Designing a minibinder against CopC

The target is the copper resistance protein CopC from Hyphomicrobium. The site is a surface made mostly of beta strands, with a mix of aromatic, polar and positively charged side chains.

Target sequence: MFRNKAHLIATALVLAASSPALAHEEAKGSHGGHVMEASGHHIEFVPSPTEVTFYLSDEAGKPIPSKDAKAKAFVQDGGKTTPLALTPADPDKLTAKLATPLTPGSKVAVTATMPDGHNLQARYVVP

The starting binder, 64 residues in three helices: SKEKEFEKLFDKLFNKFDKMSEKSKKKLDKAVTAYLNLWDDEENADELFKEMIKVLKEIIKELQ

Backbone model:
Amino acid sequence: MFRNKAHLIATALVLAASSPALAHEEAKGSHGGHVMEASGHHIEFVPSPTEVTFYLSDEAGKPIPSKDAKAKAFVQDGGKTTPLALTPADPDKLTAKLATPLTPGSKVAVTATMPDGHNLQARYVVP
Amino acid sequence: SKEKEFEKLFDKLFNKFDKMSEKSKKKLDKAVTAYLNLWDDEENADELFKEMIKVLKEIIKELQ
Repeated sequence: MFRNKAHLIATALVLAASSPALAHEEAKGSHGGHVMEASGHHIEFVPSPTEVTFYLSDEAGKPIPSKDAKAKAFVQDGGKTTPLALTPADPDKLTAKLATPLTPGSKVAVTATMPDGHNLQARYVVP
Repeated sequence: SKEKEFEKLFDKLFNKFDKMSEKSKKKLDKAVTAYLNLWDDEENADELFKEMIKVLKEIIKELQ
């Protein structure tokens, strides 16, 4: 009669995915944009006909300074990819001016390196 | 790490986009498409990420 229920050493080795921290879609942000979470940051995408704006905040939604952040994006429209240079704008924004409005359904891939060394990655669909 | 390698490659191509041939720009289009589809295909994410890095490296080689 075996009473021994051995504790299994079977550690479920859920290997952390080595992919970049993937953004998870959340409700609309405080600026009416689409919020993605990346590496403990919130990034809110707000496009307009002449400009795109990304607002940076922490996990609690508190604004984070954009000064000295280095950010860039690729926009893909109709399968064609073009670069979009992002410039810090005080206090918590990354912006780029647009020569023409982004087409709804276009996709945007954003990367940013914060002054503290964190790397953020997010993906958006233009509404 | 692969994440840091990706960031370095992405940054380099961003800065040299205007010097890319049309053939290389089409390769970039395909790589970015795969990258943008990653969150819709979590099961294949690692393979897509590896292929994307490979394509970015090929484009960078062609720029030299």

All structures and changes in binding here come from computation, not experiment. Each step makes substitutions in the binder and is compared with the best design so far.

1. Binder Phe17 rests on target Pro83, and binder Thr33 hydrogen-bonds to target Gln76. What do F17Q and T33S do? The variant is inferior by the score and is dropped. It cannot be placed reliably on the target, so contacts offer no explanation.

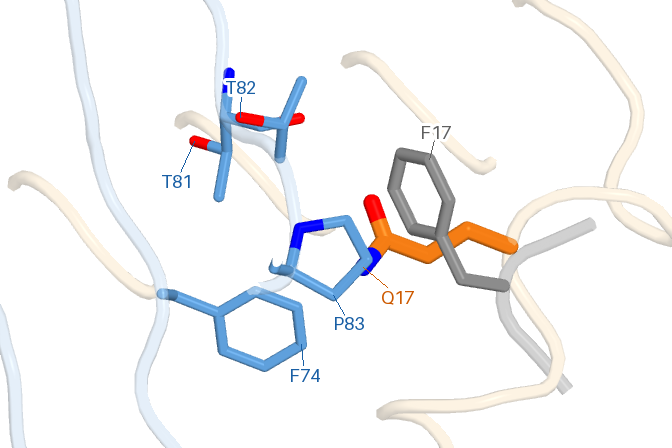
F17Q laid onto the earlier pose near target Thr81 and Pro83, with the old side chain gray, the new one orange and target residues blue. Each close-up shows one of several predicted models, with close polar atoms joined by dashes; only those that persist from model to model count as bonds in the text.

2. How do F17Y and W39Q fare, replacing rings that touch target Pro83 and Arg123, respectively? They are superior by the score and carry forward. Tyr17 keeps the proline contact, adds target Thr82 and hydrogen-bonds to the Thr81 backbone, while Gln39 only grazes the target. Adding a hydroxyl without losing the ring may be what helps.

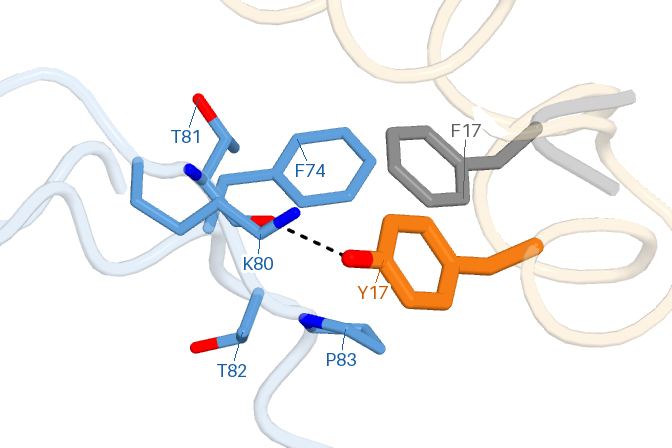
F17Y beside target Thr81, Thr82 and Pro83.

3. Binder Phe10 touches target Phe74 and Thr111, while binder Phe14 spans target Lys72 to Phe74 and Pro83 to Ala85. What follows from F10Y and F14V? By the score this pair is far inferior, and it is discarded. No dependable pose emerges, though added polarity and lost bulk could both disturb hydrophobic packing.

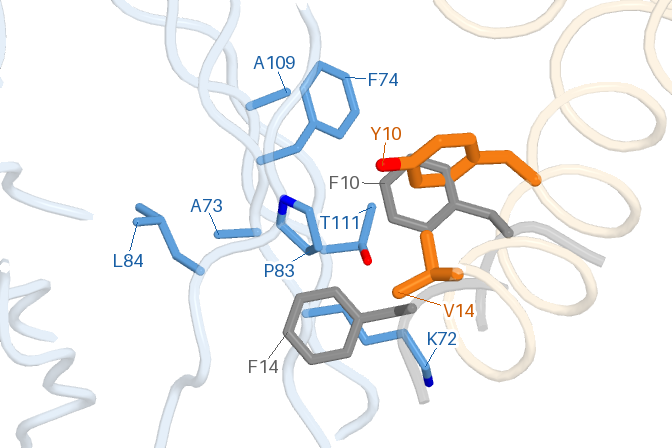
F10Y and F14V with target Lys72, Phe74, Pro83 and Thr111.

4. Binder Glu7 lies against target Asn119 and Gln121; binder Tyr35 contacts target Ala109, Gln121 and Arg123. What comes of E7I and Y35N? The result is superior by the score, so both stay. Ile7 adds packing on target Thr111, and Asn35 hydrogen-bonds to target Gln121 and Arg123. Either the extra nonpolar contact or the compact amide could account for the gain.

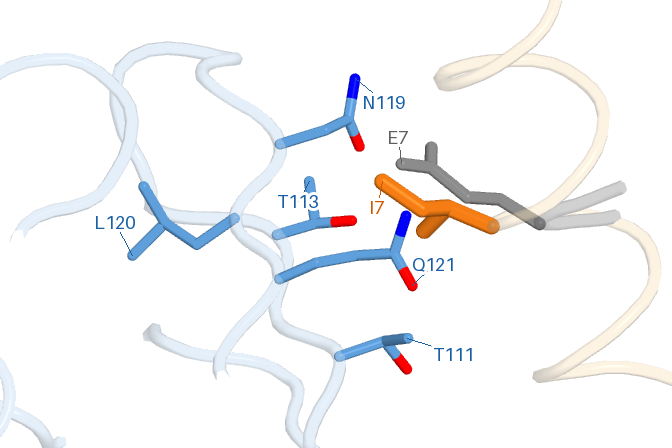
E7I near target Thr111, Asn119 and Gln121.

5. What happens with K4H and L28F, where binder Lys4 touches target Asn119 and binder Leu28 meets target Phe74 and Thr81? The variant proves far inferior by the score and is set aside. His4 hydrogen-bonds to target Asn119, but Phe28 loses target Thr81, whose backbone also loses its bonds to binder Tyr17 and Asp29. The larger ring may push that strand away.

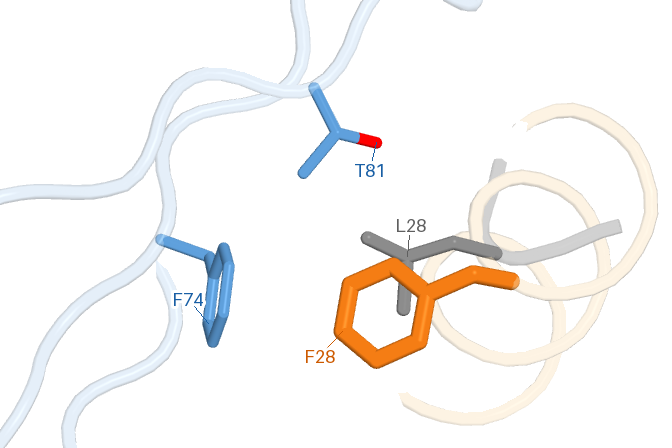
L28F with target Phe74 and Thr81.

6. Binder Leu36 sits among target Gln76, Lys107, Ala109 and Arg123, and binder Asn37 brushes that lysine. How do L36Q and N37L compare? They are far inferior by the score, and neither is kept. Gln36 bonds to the target's Tyr124 backbone but retains only Lys107 of its packing partners; Leu37 makes no lasting contact. Lost nonpolar packing is a plausible cause.

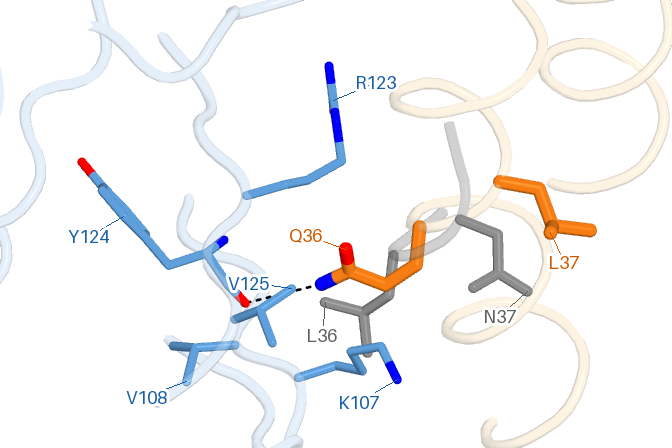
L36Q and N37L near target Lys107, Arg123 and Tyr124, with the old binder laid onto the new pose.

7. Binder Phe6 leans on target Gln121, and binder Asp29 hydrogen-bonds to target Gln76 and Thr81. What is the effect of F6S and D29T? Far inferior by the score, the pair is dropped. Thr29 keeps those bonds and Ser6 bonds to target Gln121, which loses its bond to binder Glu3. These modest contact changes do not readily explain so large a fall.

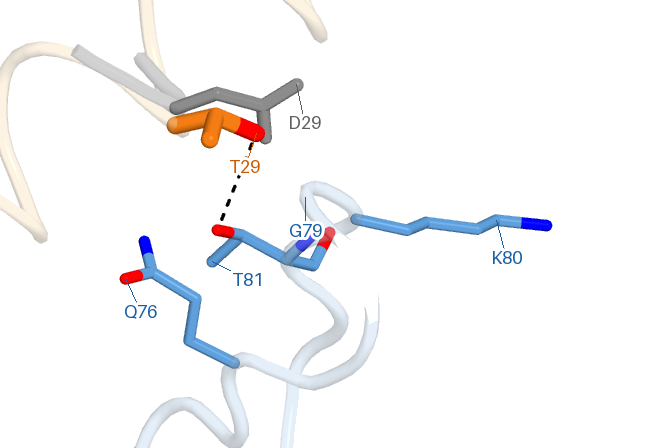
D29T beside target Gln76, Lys80 and Thr81.

8. Binder Lys4 touches target Asn119, and binder Phe10 now reaches target Lys72, Phe74, Ala109 and Thr111. Where do K4N and F10L lead? This design is far superior by the score and becomes the best so far. The pose shifts: Asn4 hydrogen-bonds to target Asn119, Leu10 touches only target Phe74, and binder Glu3 forms a salt bridge with target Arg123. The smaller side chains may let the helix settle better, though neither is tested alone.

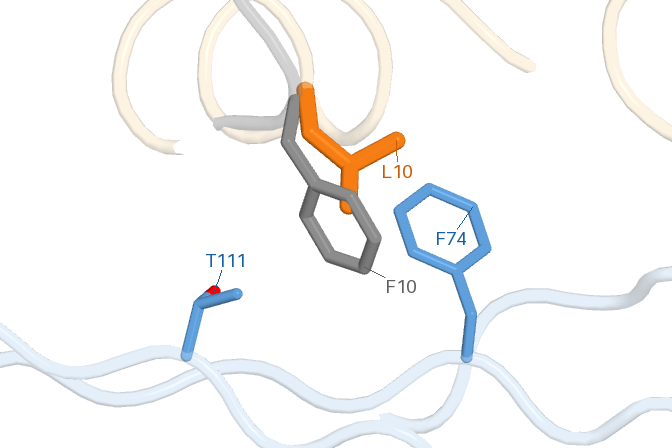
F10L with target Phe74 and Thr111, the old binder overlaid on the new pose.

9. What do F14H and T33S bring, given that binder Phe14 covers target Lys72, Phe74 and Pro83 to Ala85, and binder Thr33 bonds to target Gln76? The score is about level, and neither is adopted. In a shifted pose, His14 bonds to the backbone of target Ala73 and Leu84, while Ser33 scarcely reaches target Gln76. Histidine's flat ring may stand in for phenylalanine's.

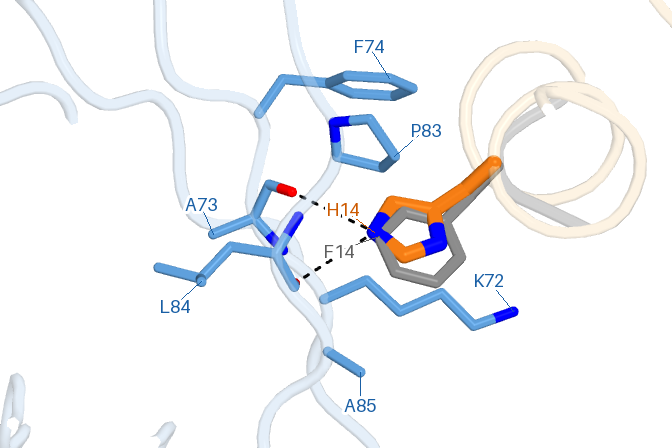
F14H among target Ala73, Phe74, Pro83 and Leu84.

10. Binder Asp29 engages target Gln76, Lys80 and Thr81, whereas binder Ala34 has no regular partner. How do D29Q and A34Y turn out? By the score they are far inferior, and both are rejected. The pose moves, Gln29 holds only target Thr81, and Tyr34 finds no stable contact. Glutamine may be too long for aspartate's bonding arrangement.

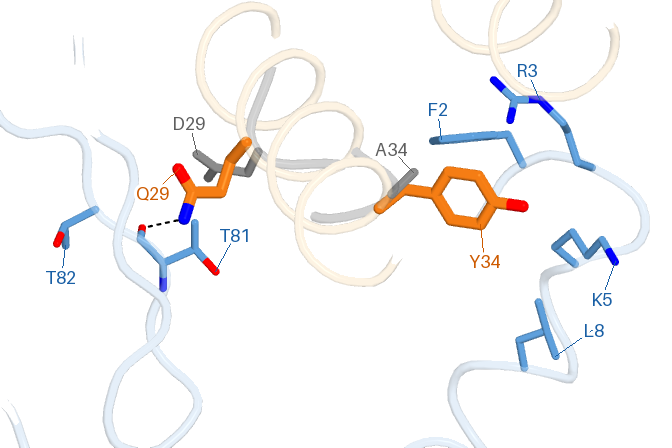
D29Q and A34Y with target Phe2, Arg3, Thr81 and Thr82, the old binder overlaid on the new pose.

11. Binder Asp11 forms a salt bridge with target Lys72. The binder's Ala34 lacks a partner, its Leu38 skims target Arg123, and its Phe49 skims target Gln121 and Arg123. What about D11S, A34L, L38I and F49Y? Together they are superior by the score, and all four carry forward. As the pose shifts, Ser11 hydrogen-bonds to target Lys72 and Tyr49 to target Gln121; Leu34 and Ile38 remain peripheral. The new hydroxyls may help, but the credit cannot be divided.

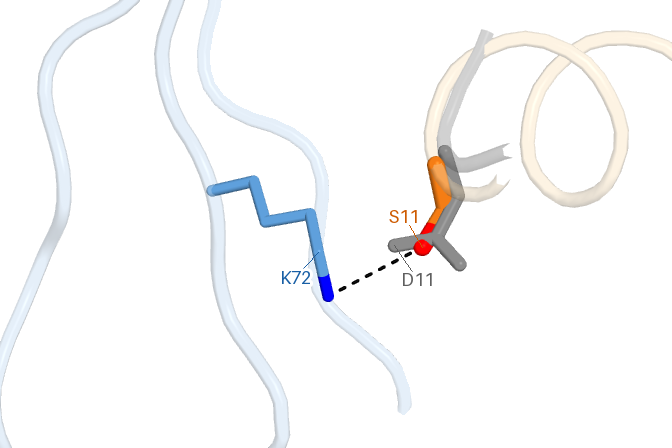
D11S beside target Lys72.

12. Binder Glu3 bonds to target Gln121, and binder Asp29 to target Gln76 and Thr81. What results from E3Y and D29K? The design is far inferior by the score and goes no further. In an altered pose, Tyr3 bonds to the target's Gln121 backbone, but Lys29 merely rests on target Thr81. Lost hydrogen bonds and a positive charge near target Lys80 may both hurt.

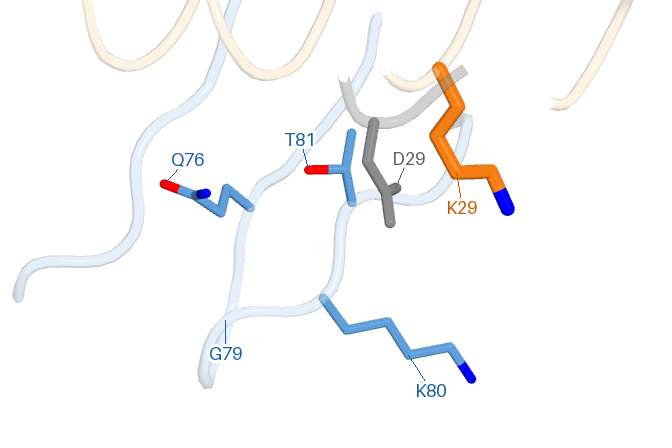
D29K near target Gln76, Lys80 and Thr81.

13. How do N15D and L36I do, when binder Asn15 grazes target Lys72 and binder Leu36 contacts target Gln76, Lys107, Ala109 and Arg123? They leave the score essentially unchanged and are not retained. Asp15 gains a salt bridge to target Lys72, while Ile36 loses target Ala109 and Arg123. The effects may cancel, or both may be small.

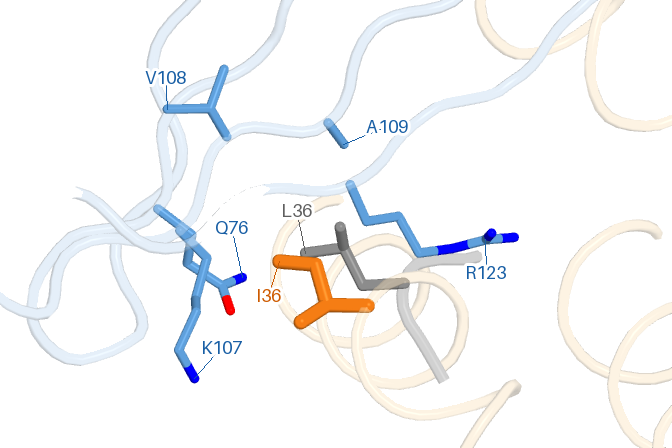
L36I with target Gln76, Lys107, Ala109 and Arg123.

14. Binder Phe14 covers the patch around target Phe74 and Pro83, and binder Leu36 the one around target Ala109. What do F14R and L36A yield? An inferior design by the score, so the best so far stands. Arg14 turns toward target Lys70, Thr111 and Thr113, and Ala36 touches only target Lys107. Uncovering both patches probably outweighs the new contacts.

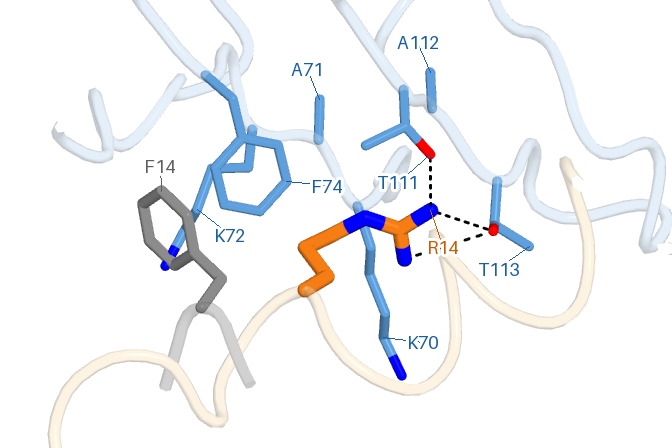
F14R near target Lys70, Lys72, Thr111 and Thr113.

15. The binder's Phe14 and Asp29 contact the target stretch from Lys80 to Ala85, its Asn37 brushes target Lys107, and its Glu22 has no lasting partner. How do F14M, E22K, D29I and N37D fare? The combination is far inferior by the score and is discarded. The pose changes, Met14 leaves target Pro83, Ile29 makes no hydrogen bonds, and Lys22 stays unengaged. A salt bridge from Asp37 to target Lys107 apparently cannot compensate.

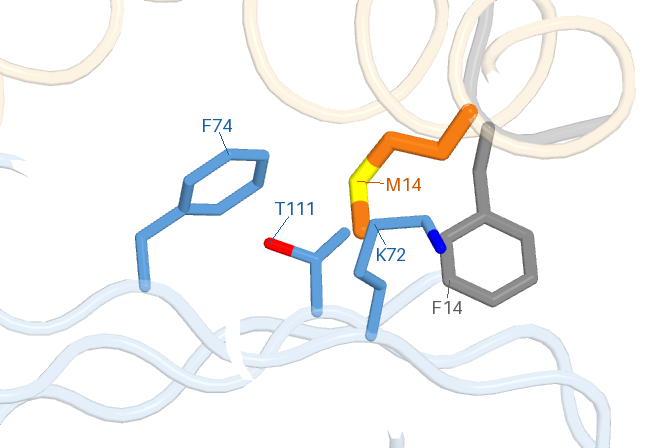
F14M with target Lys72, Phe74 and Thr111, the old binder overlaid on the new pose.

16. What follows when F14I and L36I replace binder Phe14, on target Phe74 and Pro83, and binder Leu36, on target Ala109 and Arg123? By the score the variant is far inferior, and it is not kept. The binder shifts, Ile14 loses target Pro83 to Ala85, and Ile36 loses target Arg123. Since L36I is tolerated alongside N15D in step 13, losing the ring at position 14 is the likelier cause.

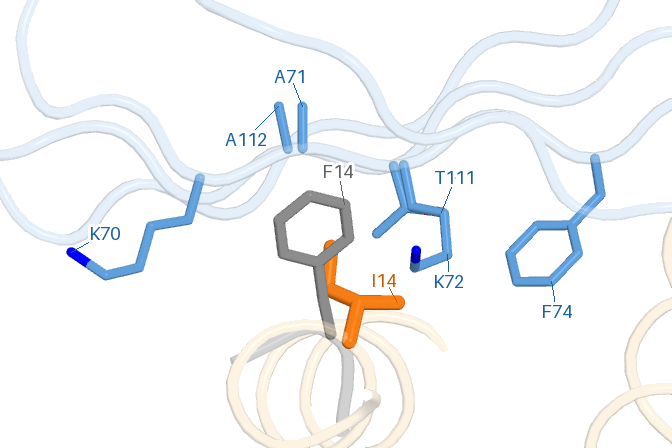
F14I with target Ala71, Lys72, Phe74 and Thr111, the old binder overlaid on the new pose.

The best design overall comes from step 11 and carries K4N, E7I, F10L, D11S, F17Y, A34L, Y35N, L38I, W39Q and F49Y. It is far superior to the start by the score, and its interface is predicted with confidence.

Final sequence: SKENEFIKLLSKLFNKYDKMSEKSKKKLDKAVTLNLNIQDDEENADELYKEMIKVLKEIIKELQ

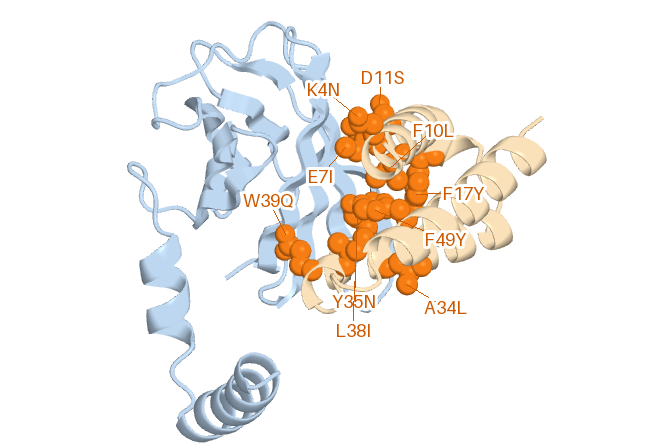
The final complex, with the target pale blue, the binder pale orange and side chains that differ from the start as orange spheres.

The predictions favor a nonpolar center, with binder Leu10, Phe14 and Leu28 around target Phe74, binder Ile7 on target Thr111, and binder Leu36 over target Ala109. Position 14 appears to need a flat ring that reaches target Pro83. Around this center they favor hydrogen-bonding side chains: binder Tyr17 and Asp29 for target Thr81, binder Thr33 for target Gln76, binder Ser11 for target Lys72, binder Asn4 for target Asn119, and binder Glu3, Asn35 and Tyr49 for target Gln121.

Because the substitutions come in groups, each preference is an inference. With that caution, the predictions argue against replacing binder Asp29, removing the ring at position 14, putting a bulky ring at 28, or making position 36 small or polar.